# Side-chain changes in a minibinder against an SRPBCC family protein

The starting design was a helical minibinder of 91 residues, modelled against an SRPBCC family protein from Chloroflexota. All structures and binding effects described here were computed, not measured in a laboratory.

Target sequence: MGKLIHNTASCSVFTYALDVPVLRPLVLSFLTDISRMPEWASNIAKCTQISDGKLEEGSCFEVISSVMGKTLTHEVIIISLNPGFKYTVQSYSGPLPFRIEYNLQDSKKGTFISSKSEIDFSGLGPFISKIVEGFAKNQFEKDHQRLKELLESGI

Starting design: PLTEEEEFWLEWEAVEELERRAAGKDFLRELRVGHARFFHRMGKLGKLDRVTEEDVEEFYREEFGGKKPSEEFERLFKETLLDFFRAWRER

The two are predicted to dock like this:
């Protein structure tokens, strides 16, 4: 079982929050539409479900991405899907293990979204990991700005 | 018409194809998916510190019983998990 367990003390943590004028079930529906992740997560080329059945907690999917010109392949499991409120995924295969959690709350304007991403860059060594972490932080912020734009434009 | 030698080589090619399929990428991917889902289920039930052979057997039956995978797949799926939990428990 590849990299399901990692030391959180070695992980880089990225957080973001946004408030969008879209109802919470529609926001969750968009976030869990894994084939559309490339529309807002710019380093992701393709996401494909690899487990049987409809998407639910325990479902698995493959993520093909590009980081600094290298193609990465991850396999990911949905470890929590609380209808309308929480969506958590965790990689179990691939380099740079990660875990991403989205929490959704109703707001006066629509939905308040908070996200937390934990990524273990320590396998790259001290110099390269700092460089990749910097690029990842900038990309994380850009992707959330893009997500906001898509949600506000009427997905 | 085919000669006996040509029939032999055609039959050998079929054997080689079956061997390639048994060791293909889909085989290993399905093992990883099944293992990830098993760990998730045991974690959800709060049983990661006390996984038993019966837990693995029950999961295998539920997850794969309708697909009837090869004996090699079944052996690798179960032995990998049981060896892992045995070693982990001994740490």
């Amino acid at each position: 079982m590849g990299k399901l367990i990692h030391n959180t003390a070695s992980c880089s943590v990225f957080t973001y929050a946004l408030d969008v004028p879209v109802l919470r079930p529609l926001v969750l529906s968009f976030l869990t539409d894994i084939s559309r992740m490339p529309e807002w997560a710019s380093n992701i080329a393709k996401c494909t479900q690899i487990s049987d059945g409809k998407l639910e907690e325990g479902s698995c999917f493959e993520v093909i991405s590009s980081v600094m010109g290298k193609t990465l392949t991850h396999e990911v499991i949905i470890i929590s899907l609380n209808p309308g409120f929480k969506y958590t995924v965790q990689s179990y295969s691939g380099p740079l293990p990660f875990r991403i959690e989205y929490n959704l709350q109703d707001s006066k304007k629509g939905t308040f979204i908070s996200s937390k991403s934990e990524i273990d860059f320590s396998g790259l060594g001290p110099f390269i990991s700092k460089i990749v972490e910097g690029f990842a932080k900038n990309q994380f912020e850009k992707d959330h700005q893009r997500l906001k734009e898509l949600l506000e434009s009427g997905i | 018409p085919l000669t006996e030698e040509e029939e032999f080589w055609l039959e050998w090619e079929a054997v080689e194809e079956l061997e390639r399929r048994a060791a293909g990428k889909d085989f290993l991917r399905e093992l990883r998916v099944g293992h990830a889902r098993f760990f998730h289920r045991m974690g959800k039930l709060g049983k990661l510190d006390r996984v038993t052979e019966e837990d693995v057997e029950e999961f295998y039956r539920e997850e794969f019983g309708g697909k009837k995978p090869s004996e090699e797949f079944e052996r690798l799926f179960k032995e990998t998990l049981l060896d892992f939990f045995r070693a982990w428990r001994e740490r």

Helix 2 of the binder lay across the target's strands. Binder V33, A36 and H40 rested on a largely hydrophobic surface formed by target I50, C60, I77, I79 and Y92, and binder R37 hydrogen-bonded to the backbone of target G58. Around them, binder R29, R32, K44 and K67 formed salt bridges with the target's acidic D52, E57, E62 and E75.

## Step 1: E11R

The E11R variant's predicted affinity rose above that of the starting design. Neither glutamate nor arginine at this helix 1 position touched the target consistently, and the only gain was binder K44 settling against target E57. The contacts did not explain the improvement, but E11R was carried forward.

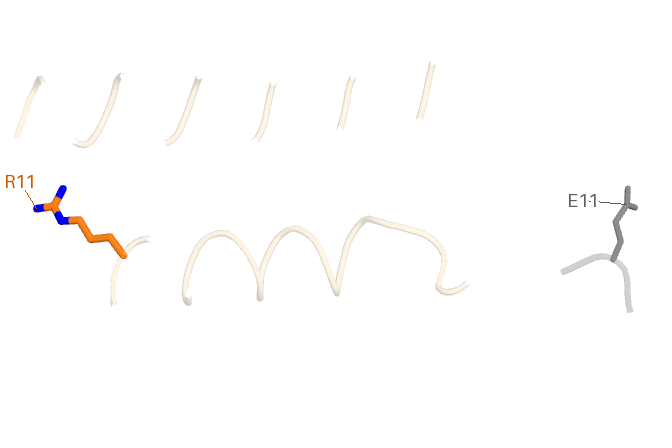
E11R, with the old binder laid onto the new pose, the old side chain gray and the new one orange; target residues, blue in other close-ups, are too distant to appear. Dashes in these pictures mark polar contacts in a single prediction; the discussion ignores those that don't recur across predictions.

## Step 2: A36F

The predicted effect of A36F on binding was negative. Alanine in helix 2 had touched target Y92, and phenylalanine also reached I77 and Q90, but the binder shifted and helix 1 exchanged several contacts. The ring may have been too bulky for the existing fit, so A36 was retained.

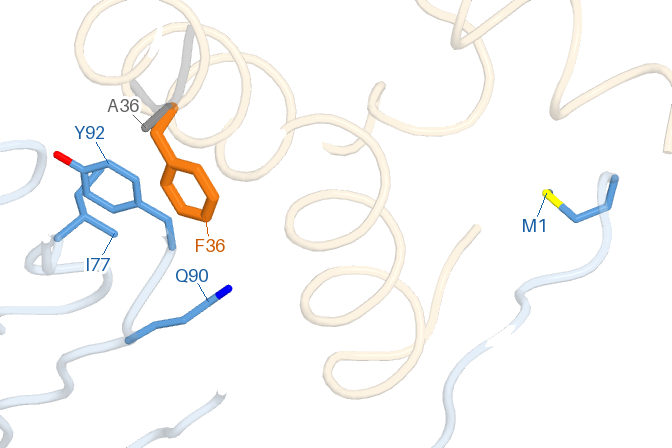
A36F with target M1, I77, Q90 and Y92.

## Step 3: V33S

In the V33S variant, modelled binding was weaker than in the best design so far. Valine in helix 2 had lain against target I50 and C60. Serine touched only C60, and binder R37 lost its hydrogen bond to the target backbone. A small polar side chain probably covered this hydrophobic patch poorly, and the change was dropped.

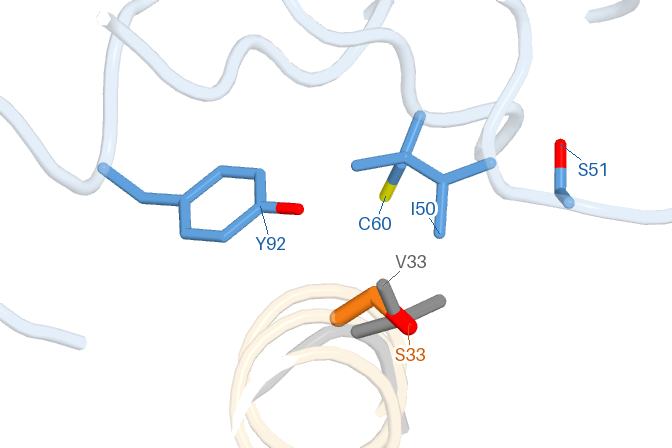
V33S with target I50, S51, C60 and Y92.

## Step 4: E6L+W12H+R32L

The predicted affinity of E6L+W12H+R32L sank far below that of the best design so far. Binder E6 had touched target H6 and N7, binder W12 had touched M1, and binder R32 had paired with E75. The variant could not be placed reliably and was discarded. Leucine cannot replace a salt bridge, but no single change could be blamed.

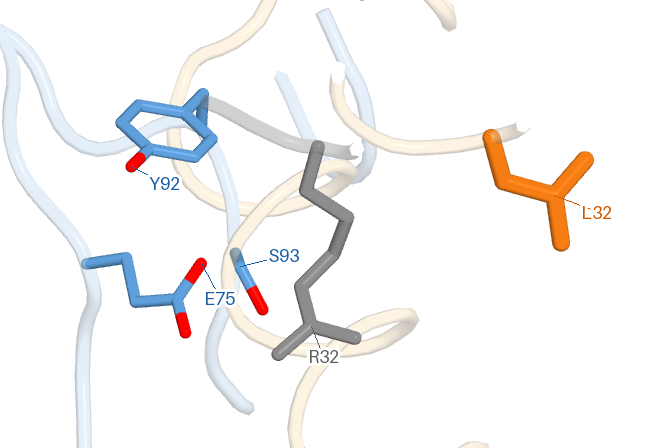
R32L, with the variant laid onto the earlier design's pose, beside target E75, Y92 and S93.

## Step 5: E13D+A36Y+H40N

The computed effect of E13D+A36Y+H40N on binding was strongly negative. Binder E13 had met target G2 and K3, A36 had met Y92, and H40 had hydrogen-bonded to E57 while resting on I77 and I79. No dependable arrangement emerged for the variant, which was dropped. Crowding at position 36 would agree with step 2, although the other changes could also have contributed.

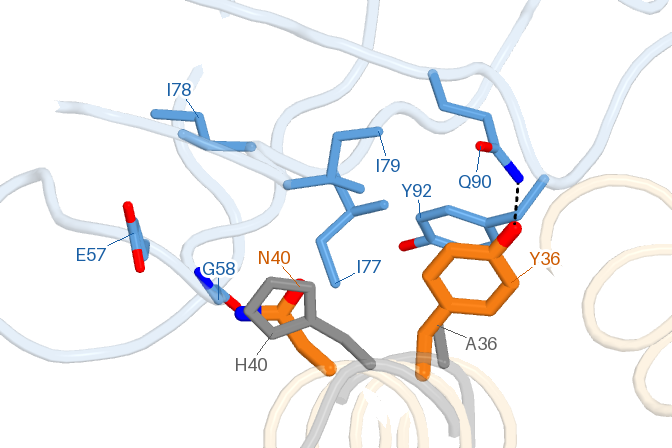
H40N and A36Y with target residues including E57, I77, I79 and Y92.

## Step 6: W9R

In the W9R variant, predicted binding was much stronger than in the best design so far. Tryptophan in helix 1 had leaned on target M1 and L4, whereas arginine lay against H6. The binder moved, bringing its F8 onto target Q90 and P97 and its E4 into a salt bridge with target R99.

Removing the large hydrophobic ring may have released helix 1 from the target's N-terminus and let it engage the strands. W9R was carried forward with E11R.

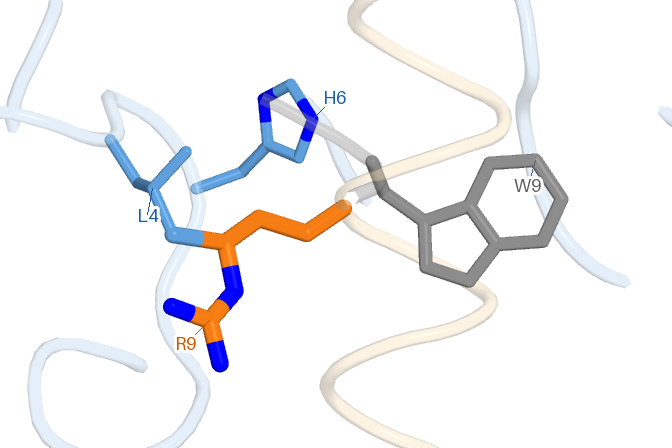
W9R, with the old binder laid onto the new pose, beside target L4 and H6.

## Step 7: A36H

The A36H variant's predicted affinity fell far below that of the best design so far. Histidine touched target Y92 as alanine had, and binder H40 gained contact with target G58, but binder E19 lost its hydrogen bond to target S93. As with phenylalanine, a ring here seemed to disturb the fit elsewhere. Alanine stayed.

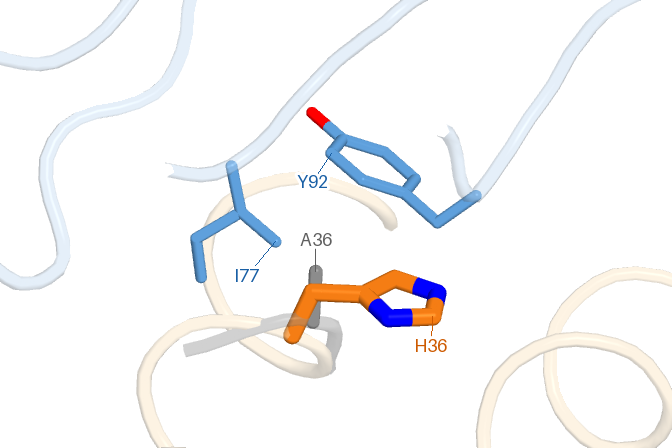
A36H with target I77 and Y92.

## Step 8: R37L

The modelled effect of R37L on binding was strongly negative. Arginine in helix 2 had hydrogen-bonded to the backbone of target G58 and lain against C60. Leucine merely touched G58, and the salt bridge from binder K67 to target D52 disappeared. Losing these polar links probably outweighed a new contact between binder K44 and target E57, and R37 was kept.

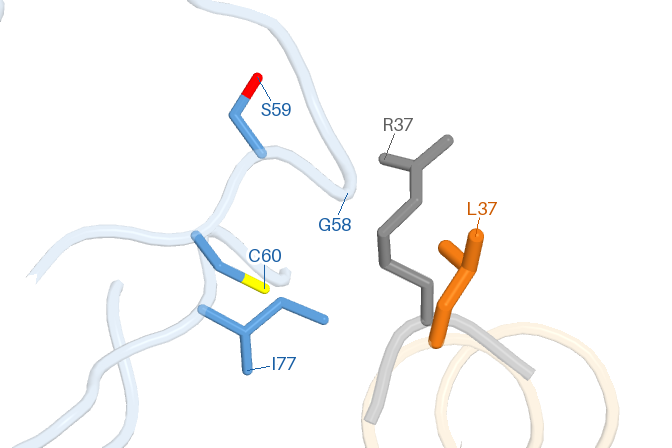
R37L with target G58, S59, C60 and I77.

## Step 9: E5L

In the E5L variant, computed binding was weaker than in the best design so far. Glutamate in helix 1 had hydrogen-bonded to target T8. Leucine instead met Y92 in a shifted pose, where binder H40 gained a hydrogen bond to the backbone of target I79. The new placement may have been less favorable overall, and the change was dropped.

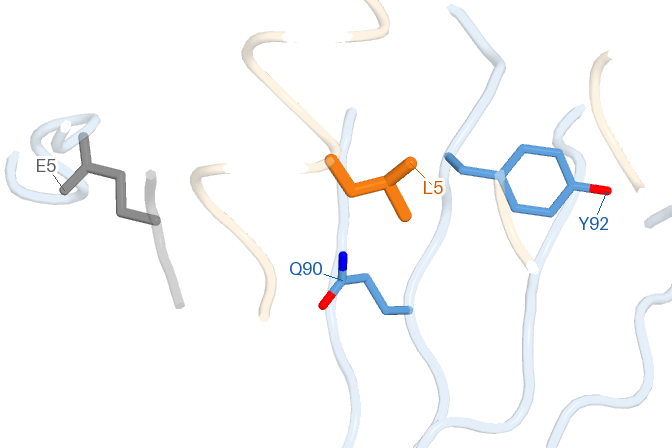
E5L, with the old binder laid onto the new pose, beside target Q90 and Y92.

## Step 10: R37N

The R37N variant's expected affinity sank far below that of the best design so far. Its position on the target was uncertain, and it was discarded. Asparagine can donate hydrogen bonds but is much shorter than arginine. Together with R37L, this suggested that spanning target C60 and bonding to the G58 backbone required both length and a donor group.

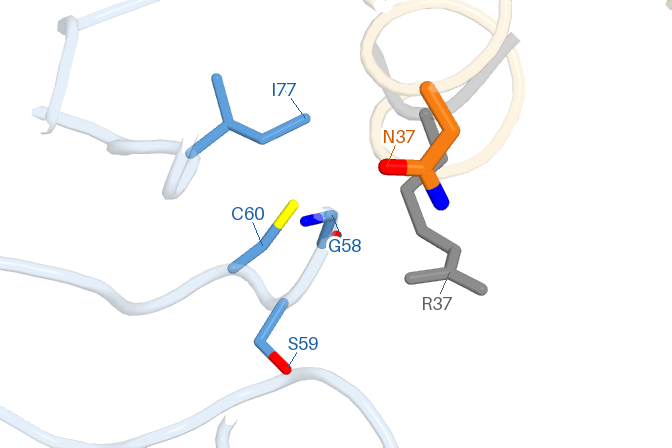
R37N with target G58, S59, C60 and I77.

## Step 11: W12R

The predicted effect of W12R on binding was about neutral. Tryptophan in helix 1 had covered target S91 through G94, along with L96 and P97. Arginine kept only P97 but added a salt bridge to target D120, which may have offset the lost packing. With no clear gain, W12R was not adopted.

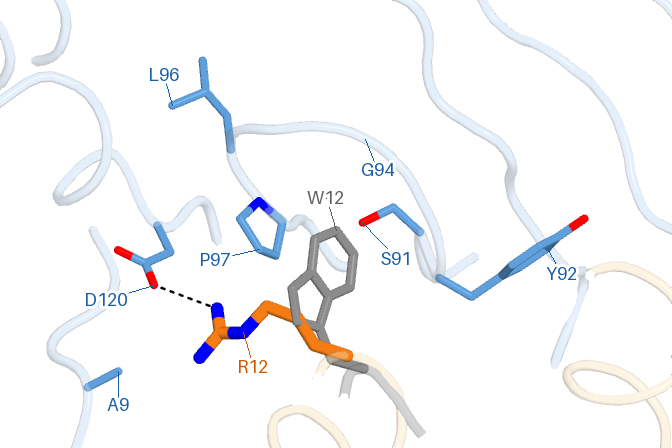
W12R with target residues including S91, Y92, P97 and D120.

## Step 12: E13V+E19T+V33S

In the E13V+E19T+V33S variant, modelled binding was much weaker than in the best design so far. Binder E13 had only grazed target H6, but E19T removed the hydrogen bond to S93 and V33S again gave up I50. The binder shifted, and its E4 and F8 lost their hold on target R99, Q90 and P97. V33S had been unfavorable alone, while the share of the other changes was unresolved. None was kept.

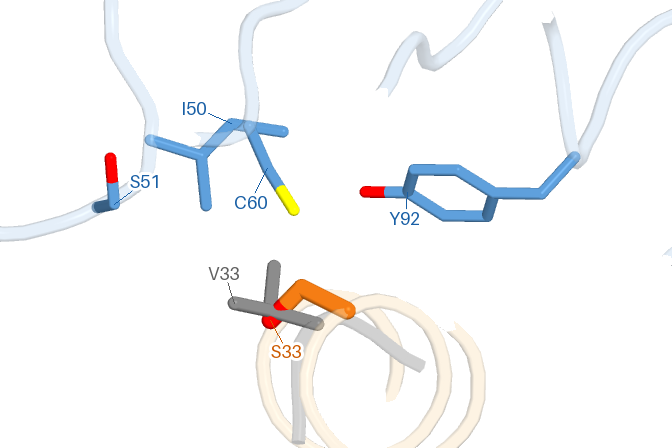
V33S with target I50, S51, C60 and Y92.

## Step 13: F8V+E13Q+E16R

The predicted affinity of F8V+E13Q+E16R fell below that of the best design so far. Binder F8 had covered target Q90, P97 and F98, whereas valine reached only Q90. Further along helix 1, neither Q13 nor R16 made a lasting contact. Loss of the aromatic ring was the likeliest cause, though it was not tested alone, and the set was dropped.

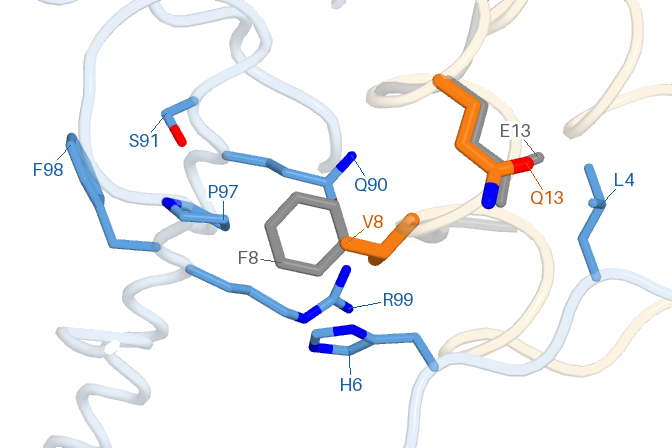
F8V and E13Q with target residues including H6, Q90, P97 and F98.

## Step 14: W12Y+H40F+E90N

The computed effect of W12Y+H40F+E90N on binding was positive. Binder Y12 preserved most of the tryptophan's packing and added hydrogen bonds to target S91 and the backbone of S93 and G94. Binder F40 gave up the hydrogen bond to target E57 but lay against E57, G58, I77 and I79. Binder position 90, in helix 4, made no persistent contact before or after.

Binder E5 replaced E4 as the partner of target R99, and binder R9 paired with target D120. Tyrosine plausibly suited the loop's polar groups and phenylalanine the isoleucines, but neither was isolated. All three changes were carried forward.

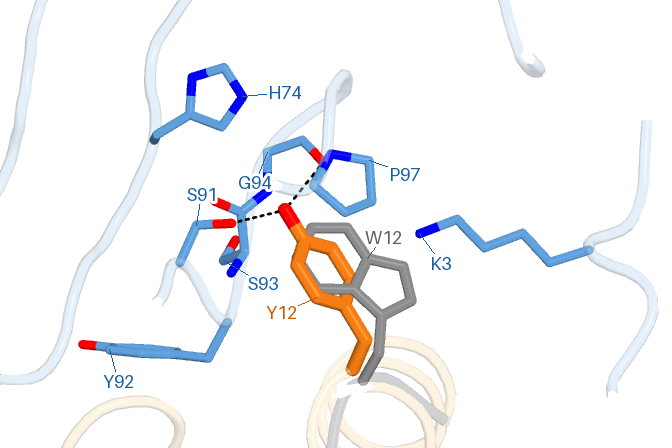
W12Y with target residues including S91, Y92, S93, G94 and P97.

## Step 15: E4A

In the E4A variant, predicted binding was about as strong as in the best design so far. Glutamate near the start of helix 1 had hydrogen-bonded to target Q90, and alanine made no stable contact. That bond apparently contributed little on balance. The change was not adopted.

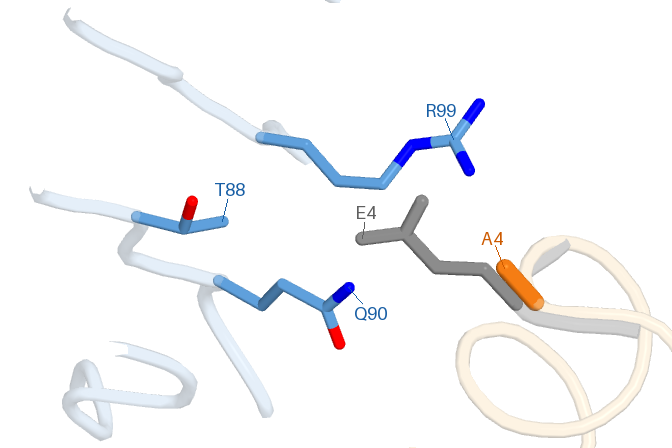
E4A with target T88, Q90 and R99.

## Step 16: E5M

The E5M variant's predicted affinity stayed roughly level with that of the best design so far. Glutamate had touched target T8 and formed a salt bridge with R99, while methionine simply lay against R99. Its flexible chain may have compensated through packing, without the shift that accompanied leucine in an earlier design. E5 was retained.

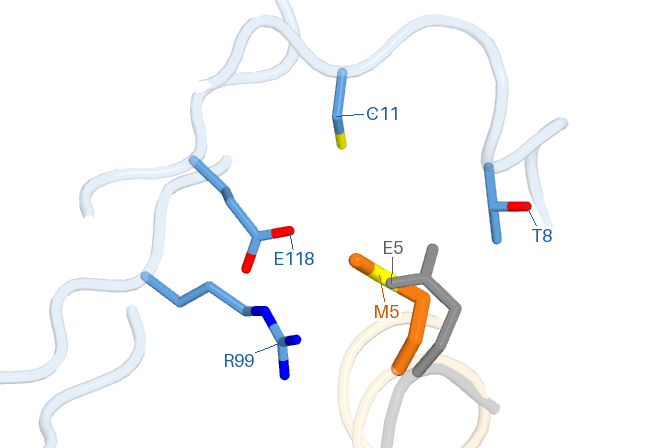
E5M with target T8, C11, R99 and E118.

## The final design: W9R+E11R+W12Y+H40F+E90N

The best design overall came from step 14. Its predicted binding was far better than that of the starting design, and its interface was modelled with confidence.

Final design: PLTEEEEFRLRYEAVEELERRAAGKDFLRELRVGHARFFFRMGKLGKLDRVTEEDVEEFYREEFGGKKPSEEFERLFKETLLDFFRAWRNR

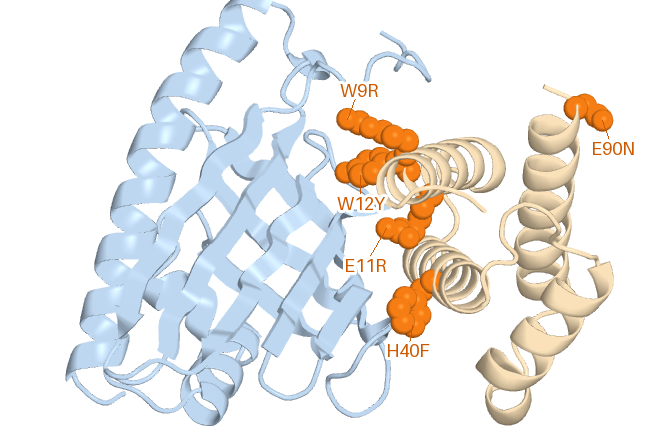
The final complex, with the target pale blue, the binder pale orange and the side chains that differ from the start as orange spheres.

## What the predictions favored

On binder helix 2, the predictions favored a hydrophobic valine at 33 against target I50 and C60, a small residue at 36 against Y92, and arginine at 37 to reach the G58 backbone. Phenylalanine at 40 covered target I77 and I79, though it was tested only in combination. Basic binder residues R29, R32, K44 and K67 matched the surrounding acidic side chains.

On helix 1, they favored arginine over tryptophan at 9 and over glutamate at 11. In the final model, R9 paired with target D120, and R11 had come to meet target Q90 and Y92. Aromatic residues at 8 and 12 covered the target between Q90 and R99, although arginine had matched tryptophan at 12, and binder E19 bonded to target S93. Binder positions 4 and 5 tolerated alanine and methionine, respectively.

The predictions argued against rings at binder position 36, shorter side chains at 37, serine at 33 and leucine at 5, and, less certainly, against shrinking F8 or replacing E19.